Interviewer: What chemical problem does this site pose?

Designer: The target, a putative thioredoxin from Methanosphaera stadtmanae, mixes greasy side chains, charges and exposed loop backbone, so a binder must cover the first without stranding the polar groups. Every structure and binding effect here is a model prediction, not an experimental finding.

Interviewer: The target sequence is: MVVLLEVFTSKNCPFCPKAIAAVEEAVKELGSQVEYKHYDVDEDVDKTMEYKIMSVPTIVVNGRVAFRDAPEPKRLISKIKRNMK

The starting nanobody, our first baseline, is: QVQLVESGGGLVQAGGSLRLSCAASGFTIDDLWMYWYRQAPGKEREWVAAIKSDSGKIRYADSVKGRFTISRDNAKNTVYLQMNSLKPEDTAVYYCNVLLDYPVPDESGYWGQGTQVTVSA

Numbering runs sequentially along each chain, not by an antibody scheme. What happens with L99F and Y102F in the binder's CDR3?

Designer: Predicted affinity falls sharply. In the baseline, L99 rests against target V41, S55 and V56, while Y102 only grazes the latter pair. The mutant has no reliable pose. A rigid ring may fit poorly in leucine's place, but the swaps aren't separated.

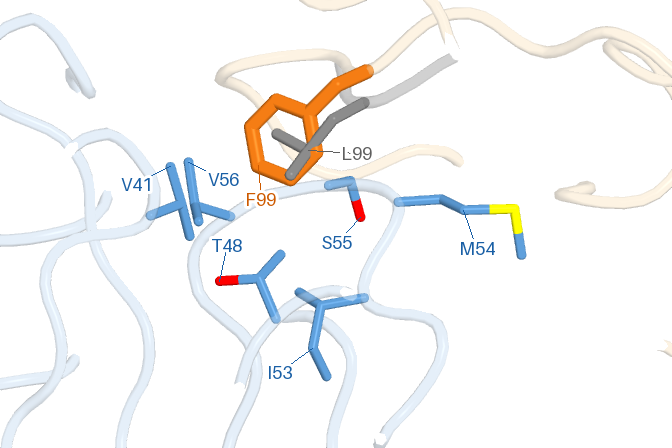
L99F near target V41, M54 and V56, with the old side chain gray, the new one orange and target residues blue. These views use one predicted model apiece and draw its polar contacts as dashes; the text goes by what most predictions agree on, which may be fewer bonds.

Interviewer: What about W33H in CDR1 with K57V in CDR2?

Designer: That is a far poorer predicted binder. W33 hydrogen-bonds to target D42 and covers D42 and V45, whereas K57 hardly reaches D42. No convincing complex emerges; histidine's smaller ring may be unable to do both of tryptophan's jobs.

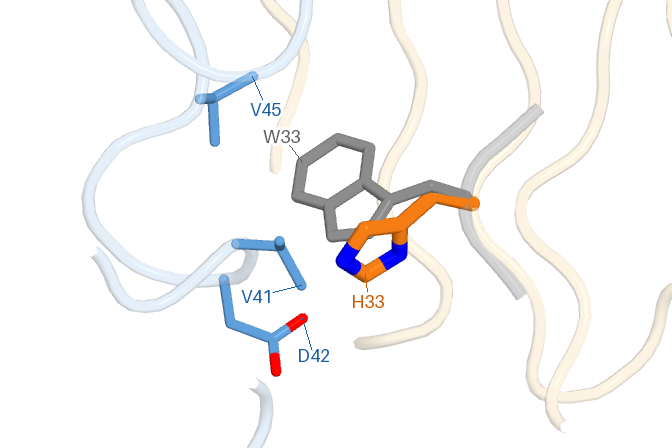
W33H, laid onto the baseline pose, near target V41, D42 and V45.

Interviewer: And smaller side chains, L99A with Y102G?

Designer: They come out far behind in the prediction, with no dependable pose. Alanine could leave a gap beside target V41 and V56, and glycine could loosen CDR3.

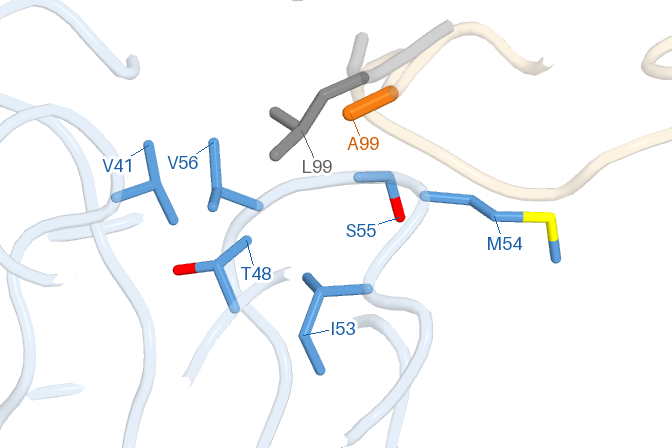
L99A, laid onto the baseline pose, near target V41, M54 and V56.

Interviewer: How does P103G fare alone?

Designer: It is predicted to be severely deleterious. This CDR3 proline lies against target F15 and D69, and glycine leaves the pose uncertain. Proline probably supplies both a nonpolar surface and a stiff backbone.

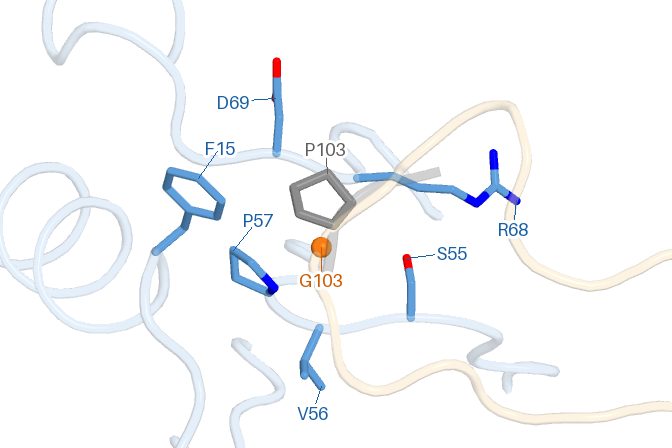
P103G near target F15, P57 and D69.

Interviewer: What do R59K in CDR2 and E107V in CDR3 do?

Designer: Predicted affinity rises, and this mutant becomes the baseline. K59 keeps arginine's contact with target V45 and adds a salt bridge to D46 on the same helix. V107 gives up glutamate's salt bridge to target R68 but lies against both R68 and M54. Framework W111 also gains contact with target K52. Either swap could account for the gain.

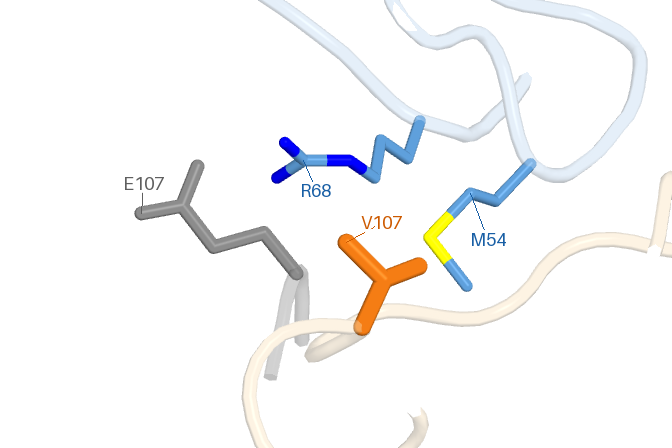
E107V beside target M54 and R68.

Interviewer: What about A50W in CDR2 with Y102R?

Designer: The pair is predicted to be harmful. A50 touches target M49, but tryptophan meets V45 instead, and framework Y37 loses its hydrogen bond to the M49 backbone. R102 gains a backbone hydrogen bond to target V56, and P103 reaches P57. I infer that the large ring disturbs the fit around M49, outweighing those additions.

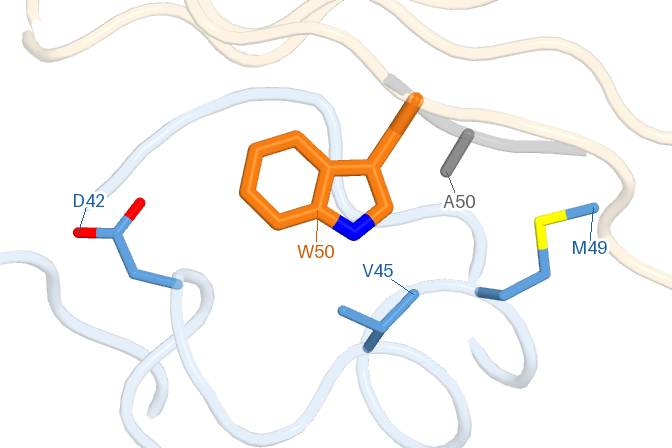
A50W near target D42, V45 and M49.

Interviewer: Suppose the swaps are L99M and Y102L?

Designer: The mutant is a much poorer predicted binder. L99's contacts with target V41 and V56 give way to an unreliable pose. Both replacements are hydrophobic, so greasiness alone seems insufficient; leucine's shape or tyrosine's ring may matter.

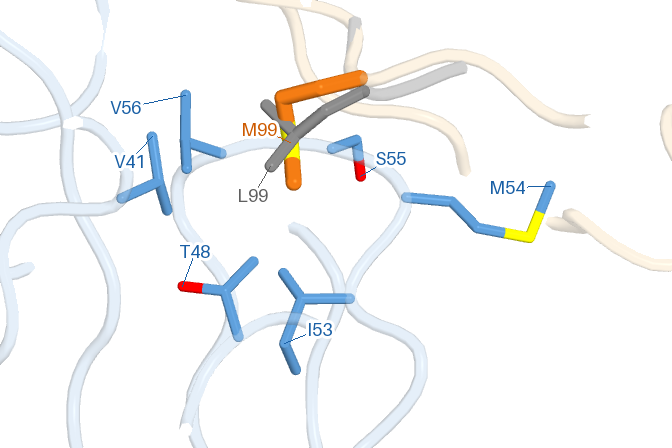
L99M near target V41, M54 and V56.

Interviewer: And L99K with Y102I?

Designer: Predicted affinity falls steeply, and no pose can be trusted. Lysine would bring a charge to leucine's nonpolar spot by target V41 and V56, which is plausibly costly, though isoleucine may contribute.

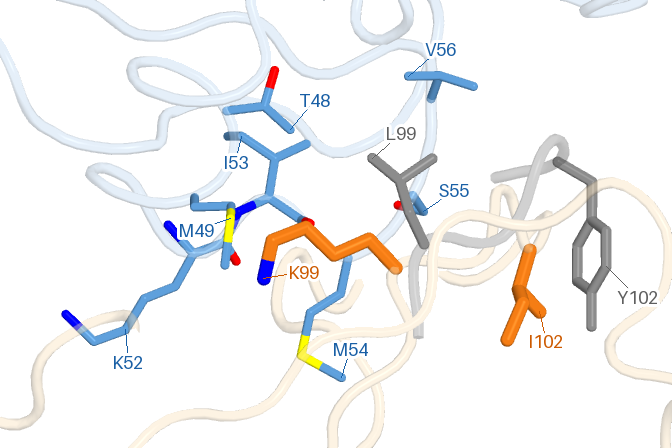
L99K and Y102I, laid onto the baseline pose, near target I53, M54 and V56.

Interviewer: What if K57L accompanies the reversal V107E?

Designer: That comes out behind in the prediction. E107 restores the salt bridge to target R68 and still touches M54. But L57 loses lysine's faint contact with target D42 and E43, while framework W47 and W111 lose target D46 and K52, respectively. Removing a positive charge near those acids may be the cost.

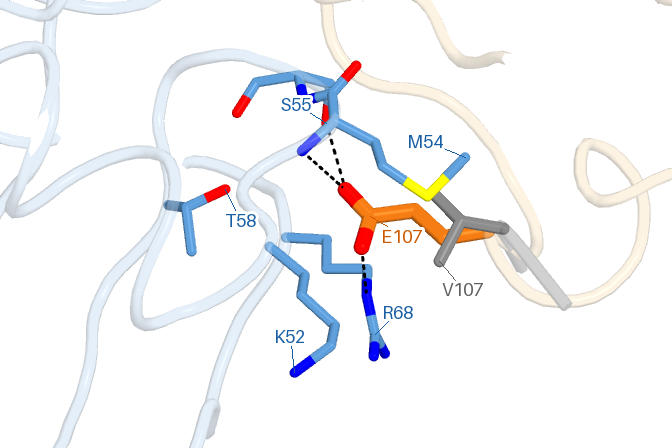
V107E near target M54, S55 and R68.

Interviewer: How about L99V with P103K?

Designer: They are predicted to be very harmful, leaving no credible pose. Valine shortens the reach toward target V41 and V56, and lysine replaces the rigid ring against F15. Given P103G, losing proline might be enough by itself.

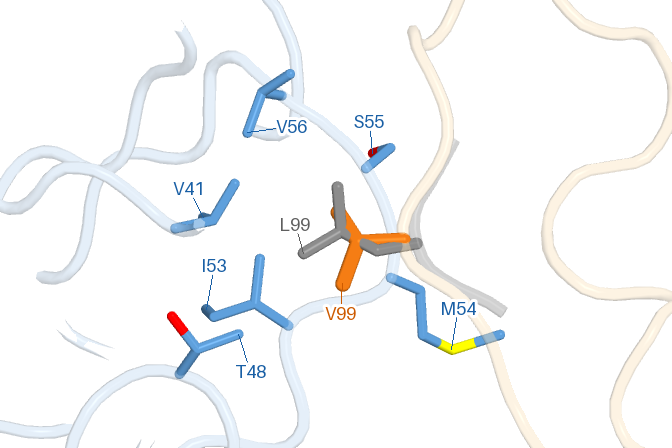
L99V near target V41, M54 and V56.

Interviewer: What happens with L100F and S108D, both in CDR3?

Designer: This is a far better predicted binder and the new baseline. F100 keeps leucine's backbone hydrogen bonds to target M54 and V56 and its contact with S55. Where serine had no lasting partner, D108 forms a salt bridge with target R68. Y102 gains a backbone bond to target V56 and P103 reaches P57, although V104 loses S55 and Y110 loses M54. The charge pair and closer backbone pairing may both help.

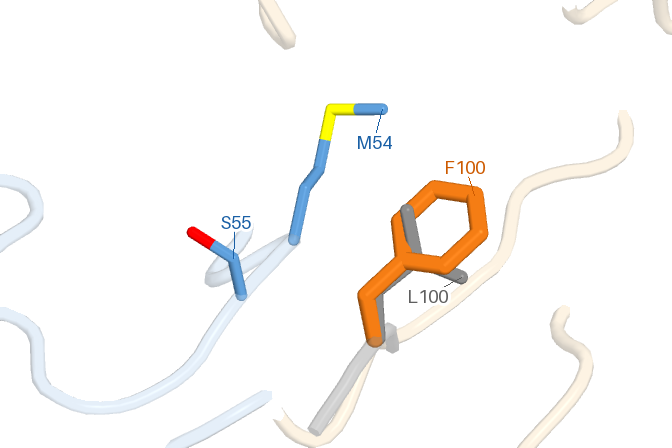
L100F beside target M54 and S55.

Interviewer: And V98R with F100K in the same loop?

Designer: Predicted affinity falls a long way. V98 only brushes target I53 and M54, while F100 pairs with the target's backbone; the mutant has no dependable placement. Added positive charges may disrupt the loop or sit badly near target R68.

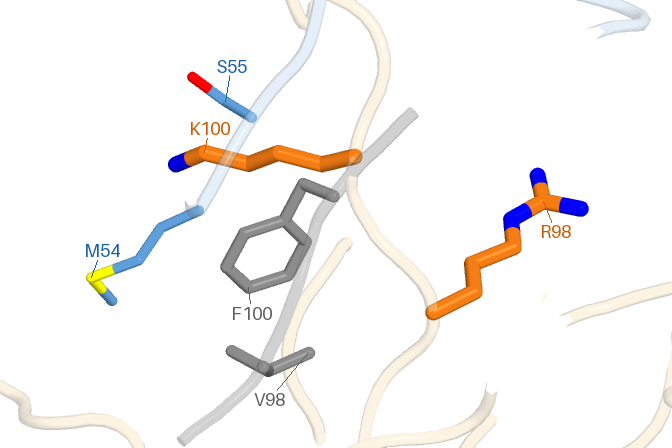
F100K and V98R near target M54 and S55.

Interviewer: What does D101Y do in CDR3?

Designer: It is predicted to be beneficial, and joins the baseline. Aspartate scarcely reaches target S10, C13, P14 and V56. Tyrosine lies against S10, N12, D42 and V56 and hydrogen-bonds to D42, although L99 loses its contact with V56. The ring probably fills underused space while replacing a negative charge near a target acid.

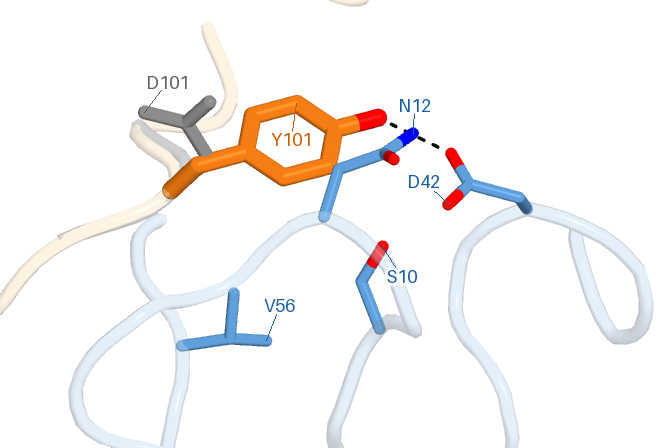
D101Y among target S10, N12, D42 and V56.

Interviewer: What about V107E by itself on this baseline?

Designer: It is predicted to be neutral, so valine stays. Glutamate keeps the contacts with target M54 and R68, adding a salt bridge to R68 and a hydrogen bond to S55. Y110 regains target M54, while Y101 loses N12. The polar bonds may only repay the cost of shedding water. This hints that the lysine swaps drove the earlier paired results, though those baselines differ.

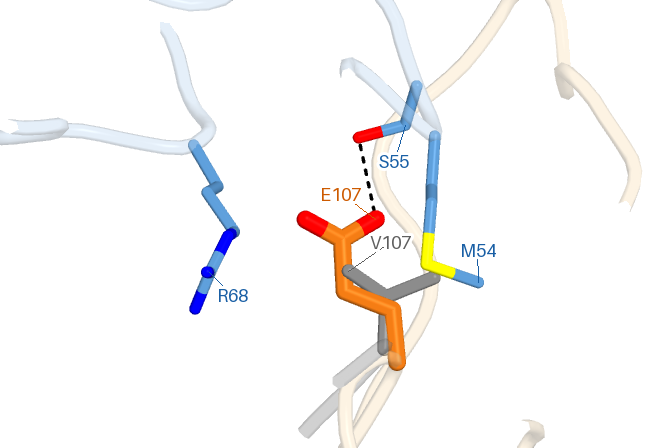
V107E beside target M54, S55 and R68.

Interviewer: How do N97I and L99F fare in CDR3?

Designer: They come out far behind in the prediction. I97 touches target M54, as asparagine does. F99 keeps leucine's current partners, target V41, I53 and M54, and adds T48, S55 and V56. The contacts don't explain the loss; crowding is possible.

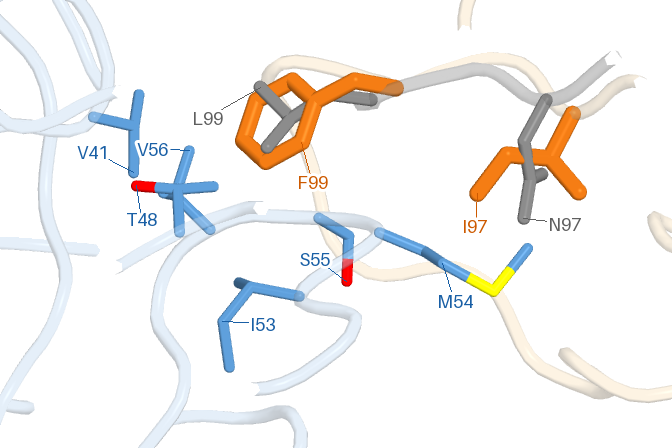
L99F and N97I near target V41, T48, I53 and M54.

Interviewer: And the reversal F100L alone?

Designer: It is predicted to be deleterious. The backbone bonds to target M54 and V56 survive, but the S55 contact goes. V107 loses target M54 and R68, and W111 loses K52, although Y35 and Y37 gain M54 and V104 gains a backbone bond to R68. Phenylalanine therefore contributes in its own right, perhaps by holding CDR3 in shape.

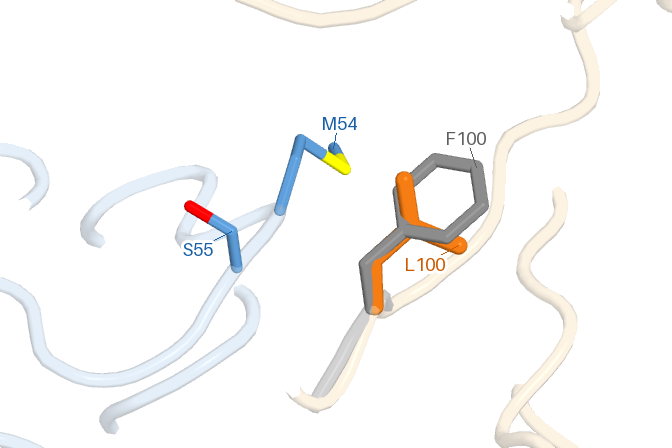
F100L beside target M54 and S55.

Interviewer: Which design is best overall?

Designer: The one carrying R59K, L100F, D101Y, E107V and S108D, a far better predicted binder than the start, with a confidently modelled interface. Its sequence is: QVQLVESGGGLVQAGGSLRLSCAASGFTIDDLWMYWYRQAPGKEREWVAAIKSDSGKIKYADSVKGRFTISRDNAKNTVYLQMNSLKPEDTAVYYCNVLFYYPVPDVDGYWGQGTQVTVSA

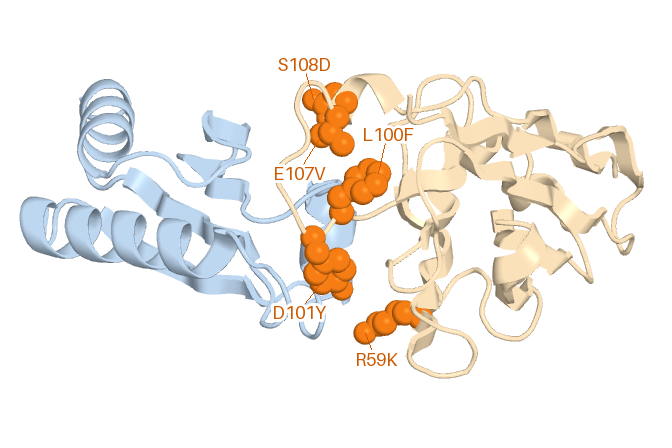
The final complex, with the target pale blue, the binder pale orange and side chains that differ from the start as orange spheres.

Interviewer: So what does this target want from a binder?

Designer: The predictions favor a CDR3 that pairs its backbone with target M54 and V56, with phenylalanine at binder position 100, tyrosine at 101 reaching target D42, and proline at 103 against target F15. Binder L99 and W33 look worth keeping, though they are only ever replaced alongside another swap.

Around that core, the favored design has complementary charges: binder K57 by target E43, K59 by D46, and D108 by R68. Binder position 107 accepts valine or glutamate. Target M49 is cradled by binder Y35, Y37, W47 and the small A50.

The predictions argue against losing P103 and, less cleanly, against bulk at binder position 50 or positive charges at 98 to 100. Extra contacts alone are no reason to expect tighter binding.